# Fitting a minibinder to DNA polymerase subunit beta

The surface to be covered on DNA polymerase subunit beta comprises an N-terminal helix, a nearby loop and part of a strand. The binder is a helical protein of 67 residues.

Target sequence: MEFLKEIYEERKRVFDNYIFYVRKIKENAKKVIGKDVKVFVFGSVLEDKFSIGLSDIDVAIVTKNEVKDKARLVEKILKGIDARNVFEIHLISEEKFNNWYKRFIKKLMEI

Starting binder: SSELSEEEFDEALFEVMINLFAKRAKKNGGDKKLVKRDGRRLLRIAKGNPKLKRAAFRFMRRQMALQ

The two are predicted to dock like this:
């Protein structure tokens, strides 16, 4: 039970200050992919209906063109980010993001 | 934010555990034996609490369906 409490408290701190962490993710994404990337937060964190224990913070890293080897790039982007397991990273092209956004996202915040 | 009751906090900790098991299942390619084993652990912890039992069953159904 004690380690679960520690994880919960860490997650609460991240949820209370997630913009700080997403800014670090954006800085890393620029270094790994390029300066043209755009970074957005979406999902339950913007709707005040999230569960600190269960929810993830959805982060879209949007690139001009499709990129290859997305899993490796995401690992590089998240290197050195504390509490990285709170974030769900979506590495996606601008074209796919615009199409997907129209169908599924009600609230979107650019970082 | 509002402070959680003891029951709400215990539920929140149970949800953290579900999140950890879901991520473990994803890392292991959705291994059905692992999901069932973790589901039984969740049911044991939830014993006597129907809300937590429902959460444990939901975990198992969700992980099995995603494979």
């Amino acid at each position: 039970m004690e380690f679960l409490k520690e994880i919960y408290e860490e997650r609460k701190r991240v949820f209370d200050n997630y913009i700080f962490y997403v800014r670090k993710i954006k800085e890393n994404a620029k270094k790994v992919i390029g300066k043209d990337v755009k970074v957005f937060v979406f999902g339950s964190v913007l709707e005040d209906k999230f569960s600190i224990g269960l929810s993830d913070i959805d982060v879209a890293i949007v690139t001009k063109n499709e990129v290859k080897d997305k899993a490796r790039l995401v690992e590089k982007i998240l290197k050195g980010i504390d509490a990285r397991n709170v974030f769900e990273i979506h590495l996606i092209s601008e074209e796919k993001f615009n199409n997907w956004y129209k169908r599924f996202i009600k609230k979107l915040m650019e970082i | 934010s509002s402070e959680l009751s003891e029951e709400e906090f215990d539920e929140a900790l149970f949800e953290v555990m579900i999140n950890l098991f879901a991520k473990r299942a994803k890392k292991n390619g959705g291994d059905k034996k692992l999901v069932k084993r973790d589901g039984r652990r969740l049911l044991r912890i939830a014993k006597g609490n129907p809300k937590l039992k429902r959460a444990a069953f939901r975990f198992m159904r969700r992980q099995m369906a995603l494979q």

All structures and binding effects here are a model's predictions, not measurements. Each trial is compared with the parent, the best design so far, and its mutations are kept only if it does better. The starting binder has no reliable pose on the target, so its contacts cannot be assigned.

## The binder's first helix and its flanks

Trial 1 models A12→V in the binder's helix 1 with R41→E in helix 2, and the pair appears to impair binding. One mutation adds bulk and the other reverses a charge, but without a settled pose neither can be blamed.

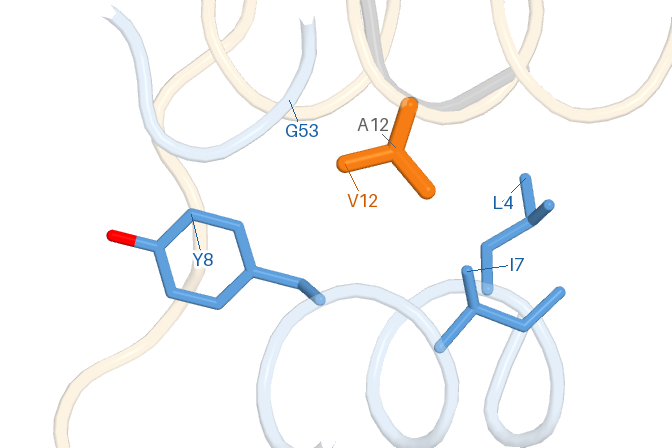
A12→V near target L4, I7, Y8 and G53, with the parent overlaid on the variant's pose; close-ups show old side chains in gray, new ones in orange and target residues in blue. Throughout, dashed lines are the polar contacts of just the one model drawn; the text counts only contacts that most of the models share.

Trial 2 makes F9→L and V16→I, both in helix 1. The binder is predicted to bind less readily. Both positions stay hydrophobic, and the placement stays uncertain.

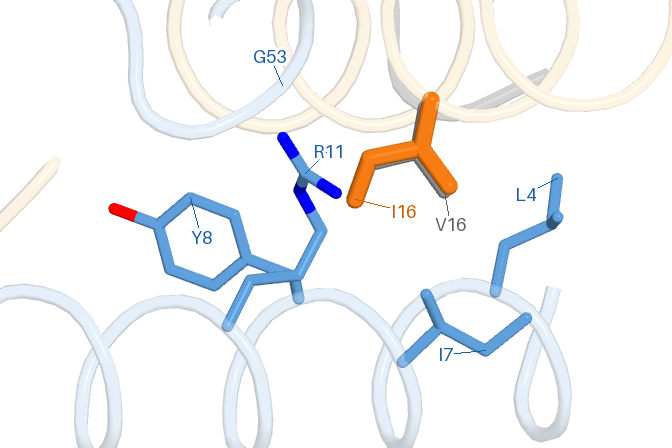
V16→I near target L4, I7, Y8, R11 and G53.

Trial 3 pairs V16→I with S1→N at the binder's N-terminus. Following these mutations, the binder is expected to bind less tightly, again without a defined pose. V16→I is common to two losses, though it is not tested alone.

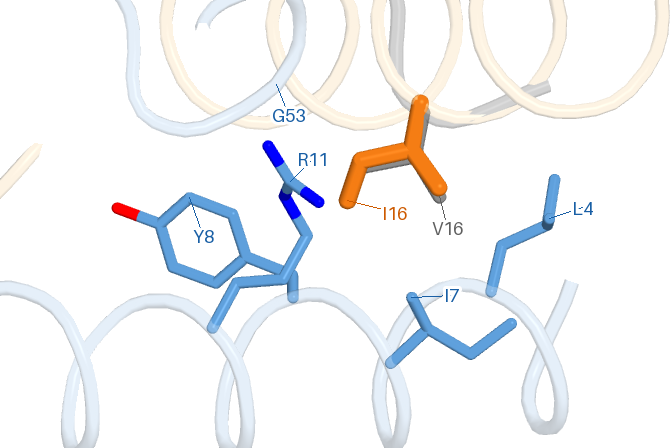
V16→I in the S1→N variant, near target L4, I7, Y8, R11 and G53.

Trial 4 combines F9→I and N19→Q in helix 1. The modeled grip loosens. An aromatic ring is lost and an amide is lengthened, but no dependable contacts explain the result.

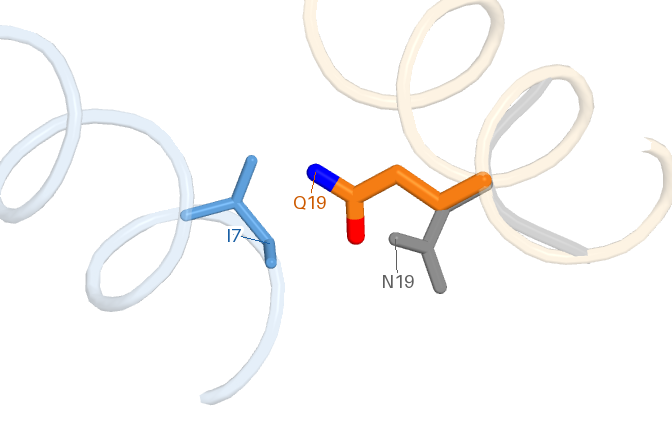
N19→Q near target I7, with the parent overlaid on the variant's pose.

Trial 5 models L13→I and E15→Q, also in helix 1, and they appear to weaken binding. The pose remains unresolved, so the altered branching and the lost charge cannot be judged structurally.

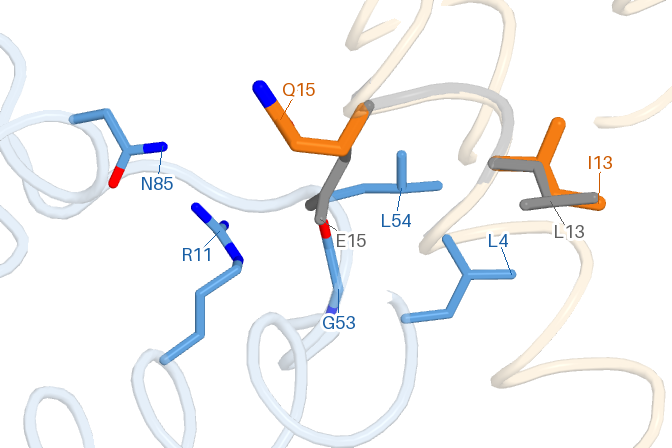
E15→Q and L13→I near target L4, R11, G53, L54 and N85, with the parent overlaid on the variant's pose.

Trial 6 places S1→P at the terminus and L13→F in helix 1. This variant is computed to bind less readily, and it too finds no definite position on the target.

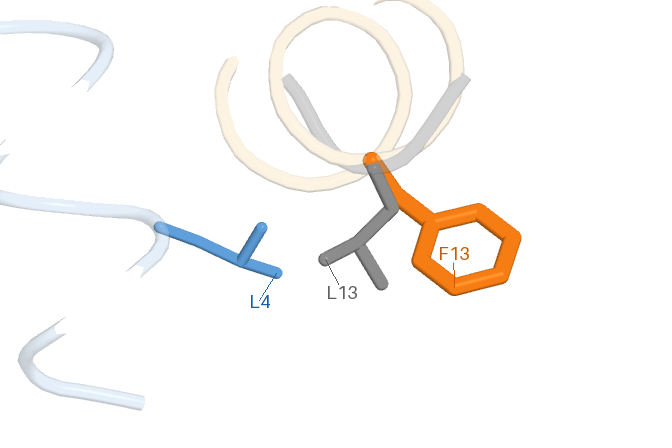
L13→F near target L4.

Trial 7 shortens one helix 1 side chain with E15→A. Binding is expected to be less tight. The glutamate may be useful, although a comparison between two uncertain poses is thin evidence.

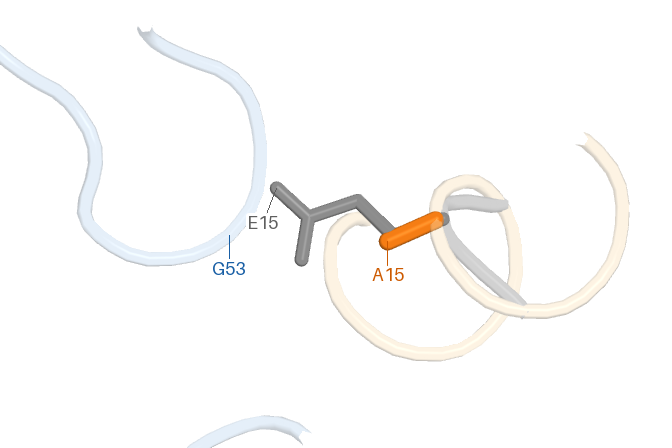
E15→A near target G53, with the parent overlaid on the variant's pose.

Trial 8 exchanges one helix 1 aromatic for another, F9→W. The predicted grip tightens greatly, and this variant becomes the parent. A credible pose now emerges, with W9 against target K5 and Y8. The broad indole probably covers the lysine's aliphatic stem and the tyrosine ring more fully than phenylalanine can, anchoring the helix.

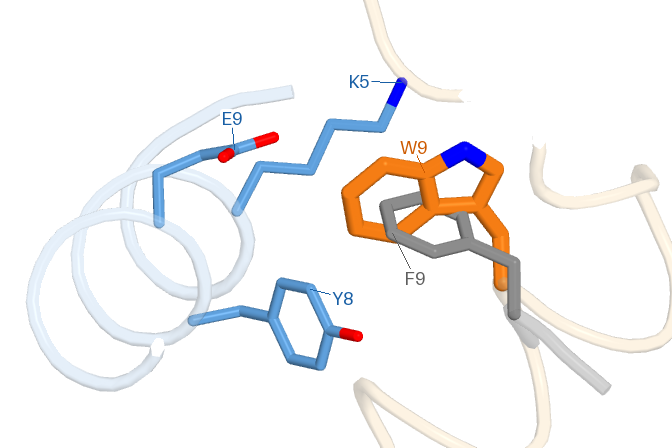
F9→W near target K5, Y8 and E9.

## The target's loop and N-terminal helix

Trial 9 models E15→Q alone. In the parent, binder E15 hydrogen-bonds to target S51 and lies against G53 and L54 in the same loop. The mutation appears to impair binding severely, and the pose becomes unreliable. Glutamine is nearly the same size and can also form hydrogen bonds, so the site seems to need the carboxylate, a stronger acceptor.

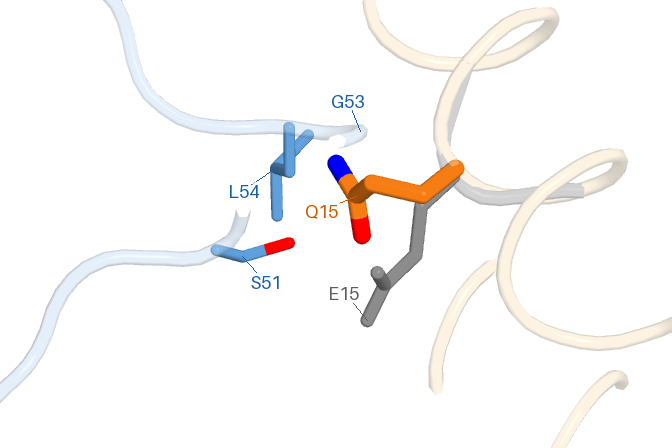
E15→Q near target S51, G53 and L54, with the variant overlaid on the parent's pose.

Trial 10 makes L4→F in the binder's N-terminal loop and L20→Y in helix 1. The two leucines touch target Y8 and I7, respectively. The variant is predicted to bind far less readily. F4 still meets Y8, and binder M17 reaches target L4, but Y20 has no lasting contact. Lost packing against I7 is a plausible cause, though the mutations are not separated.

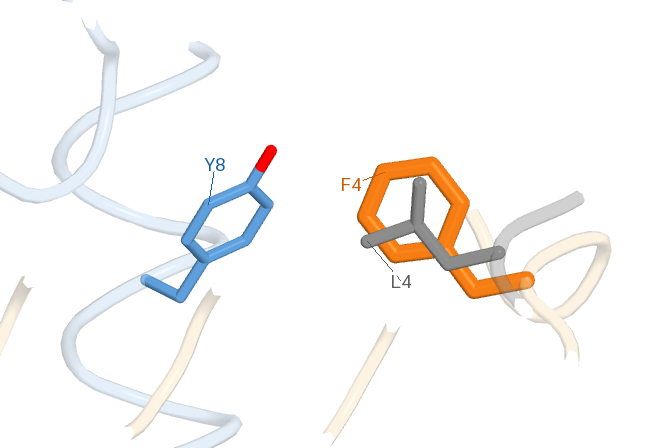
L4→F near target Y8.

Trial 11 combines S2→P in the binder's N-terminal loop with K53→M in helix 3. S2 only grazes target E9, and K53 has no consistent partner. Following these mutations, the binder is expected to bind more tightly, and both are carried forward.

Neither new residue holds a contact with the target. Elsewhere, binder K32 gains salt bridges to target D56 and E88, and binder K36 gains a hydrogen bond to the backbone of target L54, while binder N19 loses its bond to that backbone. The benefit is probably indirect, perhaps a shift that brings helix 2 toward the acidic residues.

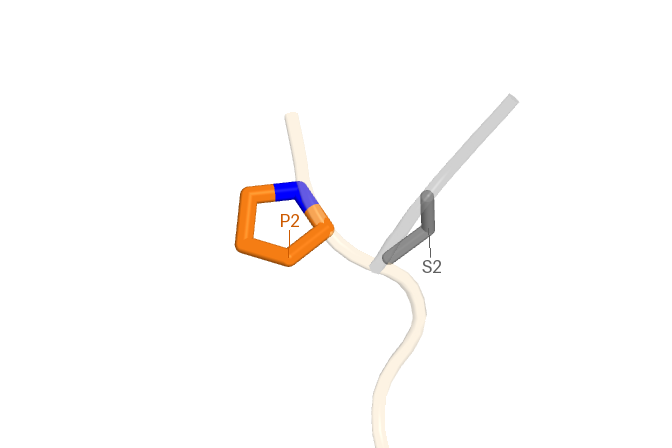
S2→P, with the parent overlaid on the variant's pose and no target residue close enough to draw.

Trial 12 introduces L4→Y and E15→M. Binder L4 rests on target Y8, while E15 engages S51, G53 and L54. The modeled grip loosens sharply, and the pose is no longer trustworthy. Methionine cannot replace the carboxylate's hydrogen bond, which fits trial 9, although Y4 may also contribute.

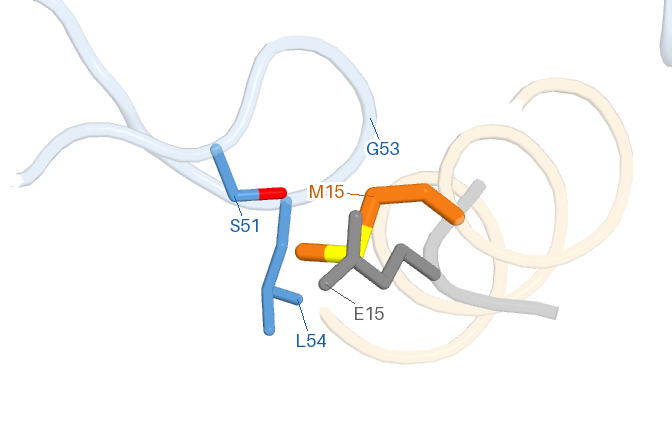
E15→M near target S51, G53 and L54, with the variant overlaid on the parent's pose.

Trial 13 models I18→E, at a helix 1 position that lies against target L54. It appears to impair binding greatly and leaves no dependable pose. The likely reason is that a charged group is a poor partner for leucine and is costly to shield from water.

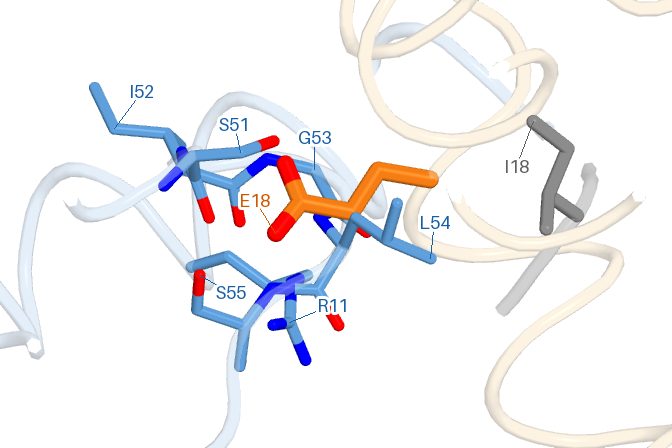
I18→E near target R11 and S51 through S55, with the variant overlaid on the parent's pose.

## Along the contact face of helix 1

Trial 14 makes F21→L and K23→N. Binder F21 has no persistent target contact. K23 forms a salt bridge with target D56 and a hydrogen bond to the N85 backbone, but also sits near the positive charge of target R11. The variant is predicted to bind more readily and becomes the parent.

Neither L21 nor N23 keeps a contact, while binder L13 gains packing against target M1, and binder M17 against target L4. Relief of repulsion from R11 may outweigh the lost polar bonds, or L21 may let the helix settle differently. The pair does not distinguish these explanations.

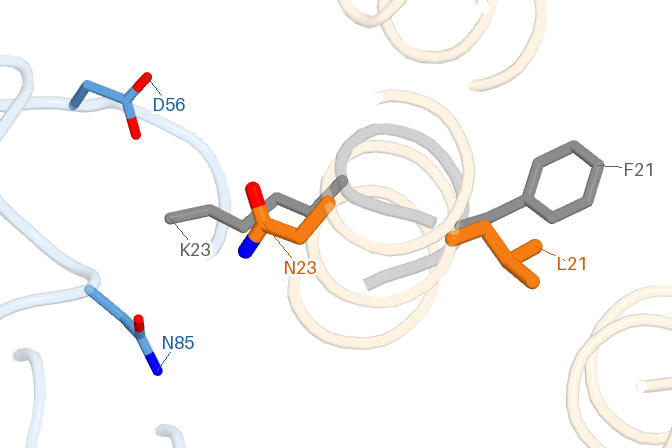
K23→N and F21→L, with target D56 and N85.

Trial 15 combines L4→I and I18→H, at binder positions that touch target Y8 and L54, respectively. Binding is expected to be much less tight, and the placement becomes uncertain. As in trial 13, a more polar residue at 18 probably suits L54 poorly, though the altered branching at position 4 may share the cost.

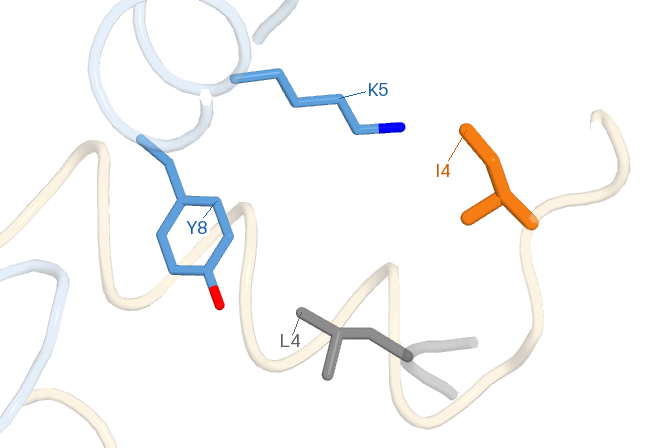
L4→I near target K5 and Y8, with the variant overlaid on the parent's pose.

Trial 16 introduces W9→D and N19→Y. Binder W9 covers target K5 and Y8, and N19 lies against target L54. The computed grip loosens greatly. Y19 now meets target R11 and N85, but D9 holds no contact, and binder L4 loses Y8. A small, charged aspartate offers none of the indole's broad surface, which probably matters, although Y19 is not tested separately.

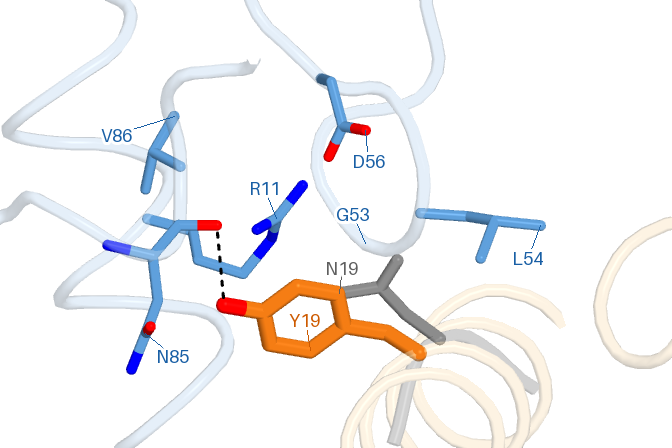
N19→Y near target R11, G53, L54, D56, N85 and V86.

Trial 17 models L4→F with L13→E. Binder L4 touches target Y8, and L13 touches target M1, L4 and K5. The pair appears to impair binding. F4 retains Y8, while E13 retains target L4 and K5 but loses M1. This largely nonpolar patch probably prefers leucine despite the nearby lysine, though F4, also present in trial 10, may be unfavorable too.

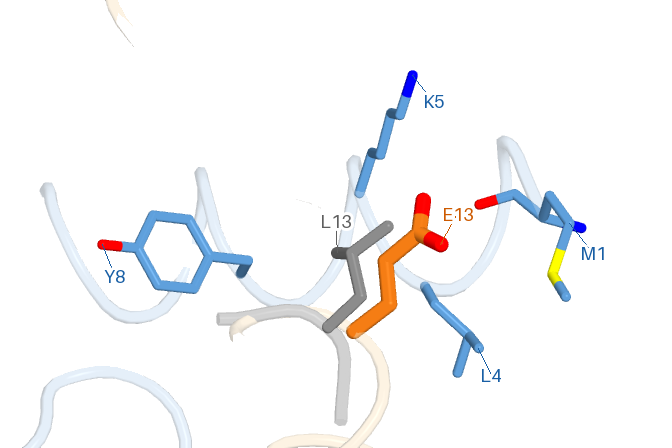
L13→E near target M1, L4, K5 and Y8.

Trial 18 makes W9→H in helix 1 and F57→W in helix 3. Binder W9 lies on target K5 and Y8, whereas F57 only brushes target M1. The variant is predicted to bind far less readily and has no convincing pose. Histidine's smaller, more polar ring probably cannot do the indole's job, though added bulk at 57 could also interfere.

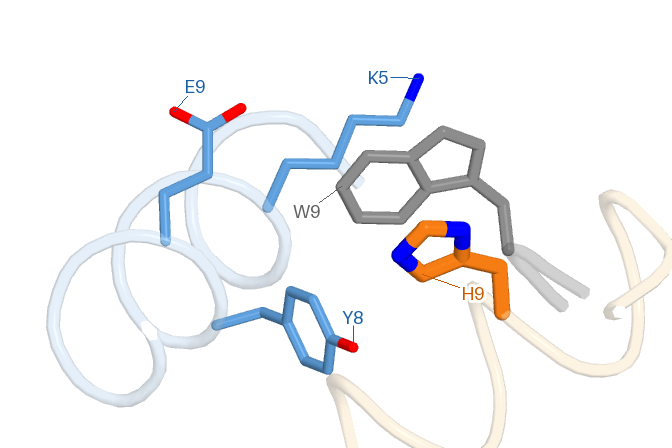
W9→H near target K5, Y8 and E9.

## What the target wants from a binder

The best design is that of trial 14, carrying S2→P, F9→W, F21→L, K23→N and K53→M. It is predicted to bind far better than the starting binder, with a confidently modeled interface.

Final binder: SPELSEEEWDEALFEVMINLLANRAKKNGGDKKLVKRDGRRLLRIAKGNPKLMRAAFRFMRRQMALQ

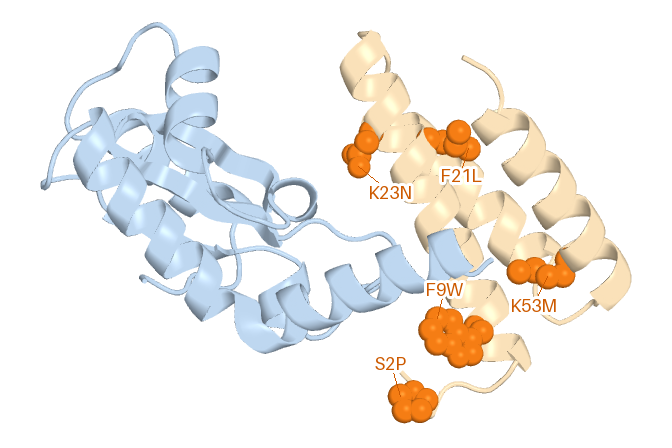
The final complex, with the target in pale blue, the binder in pale orange and side chains that differ from the start as orange spheres.

Along the target's N-terminal helix, the predictions favor a hydrophobic face anchored by tryptophan at binder position 9, against target K5 and Y8. Binder L4, A12, L13, V16, M17 and L20 extend this face over target M1, L4, I7 and Y8. Variants with a smaller residue at 9, glutamate at 13 or tyrosine at 20 all fare worse, though each carries a second mutation.

At the target's loop, the predictions favor glutamate at binder position 15 to accept a hydrogen bond from S51, and a nonpolar residue such as isoleucine at 18 to cover L54. Single mutations argue strongly against neutralizing the first or charging the second.

Beside this core, binder K26, K32 and K36 supply positive partners for target D56 and E88, although none is tested by mutation. More tentatively, the predictions favor placing such charges away from target R11, and avoiding a lysine at binder position 23.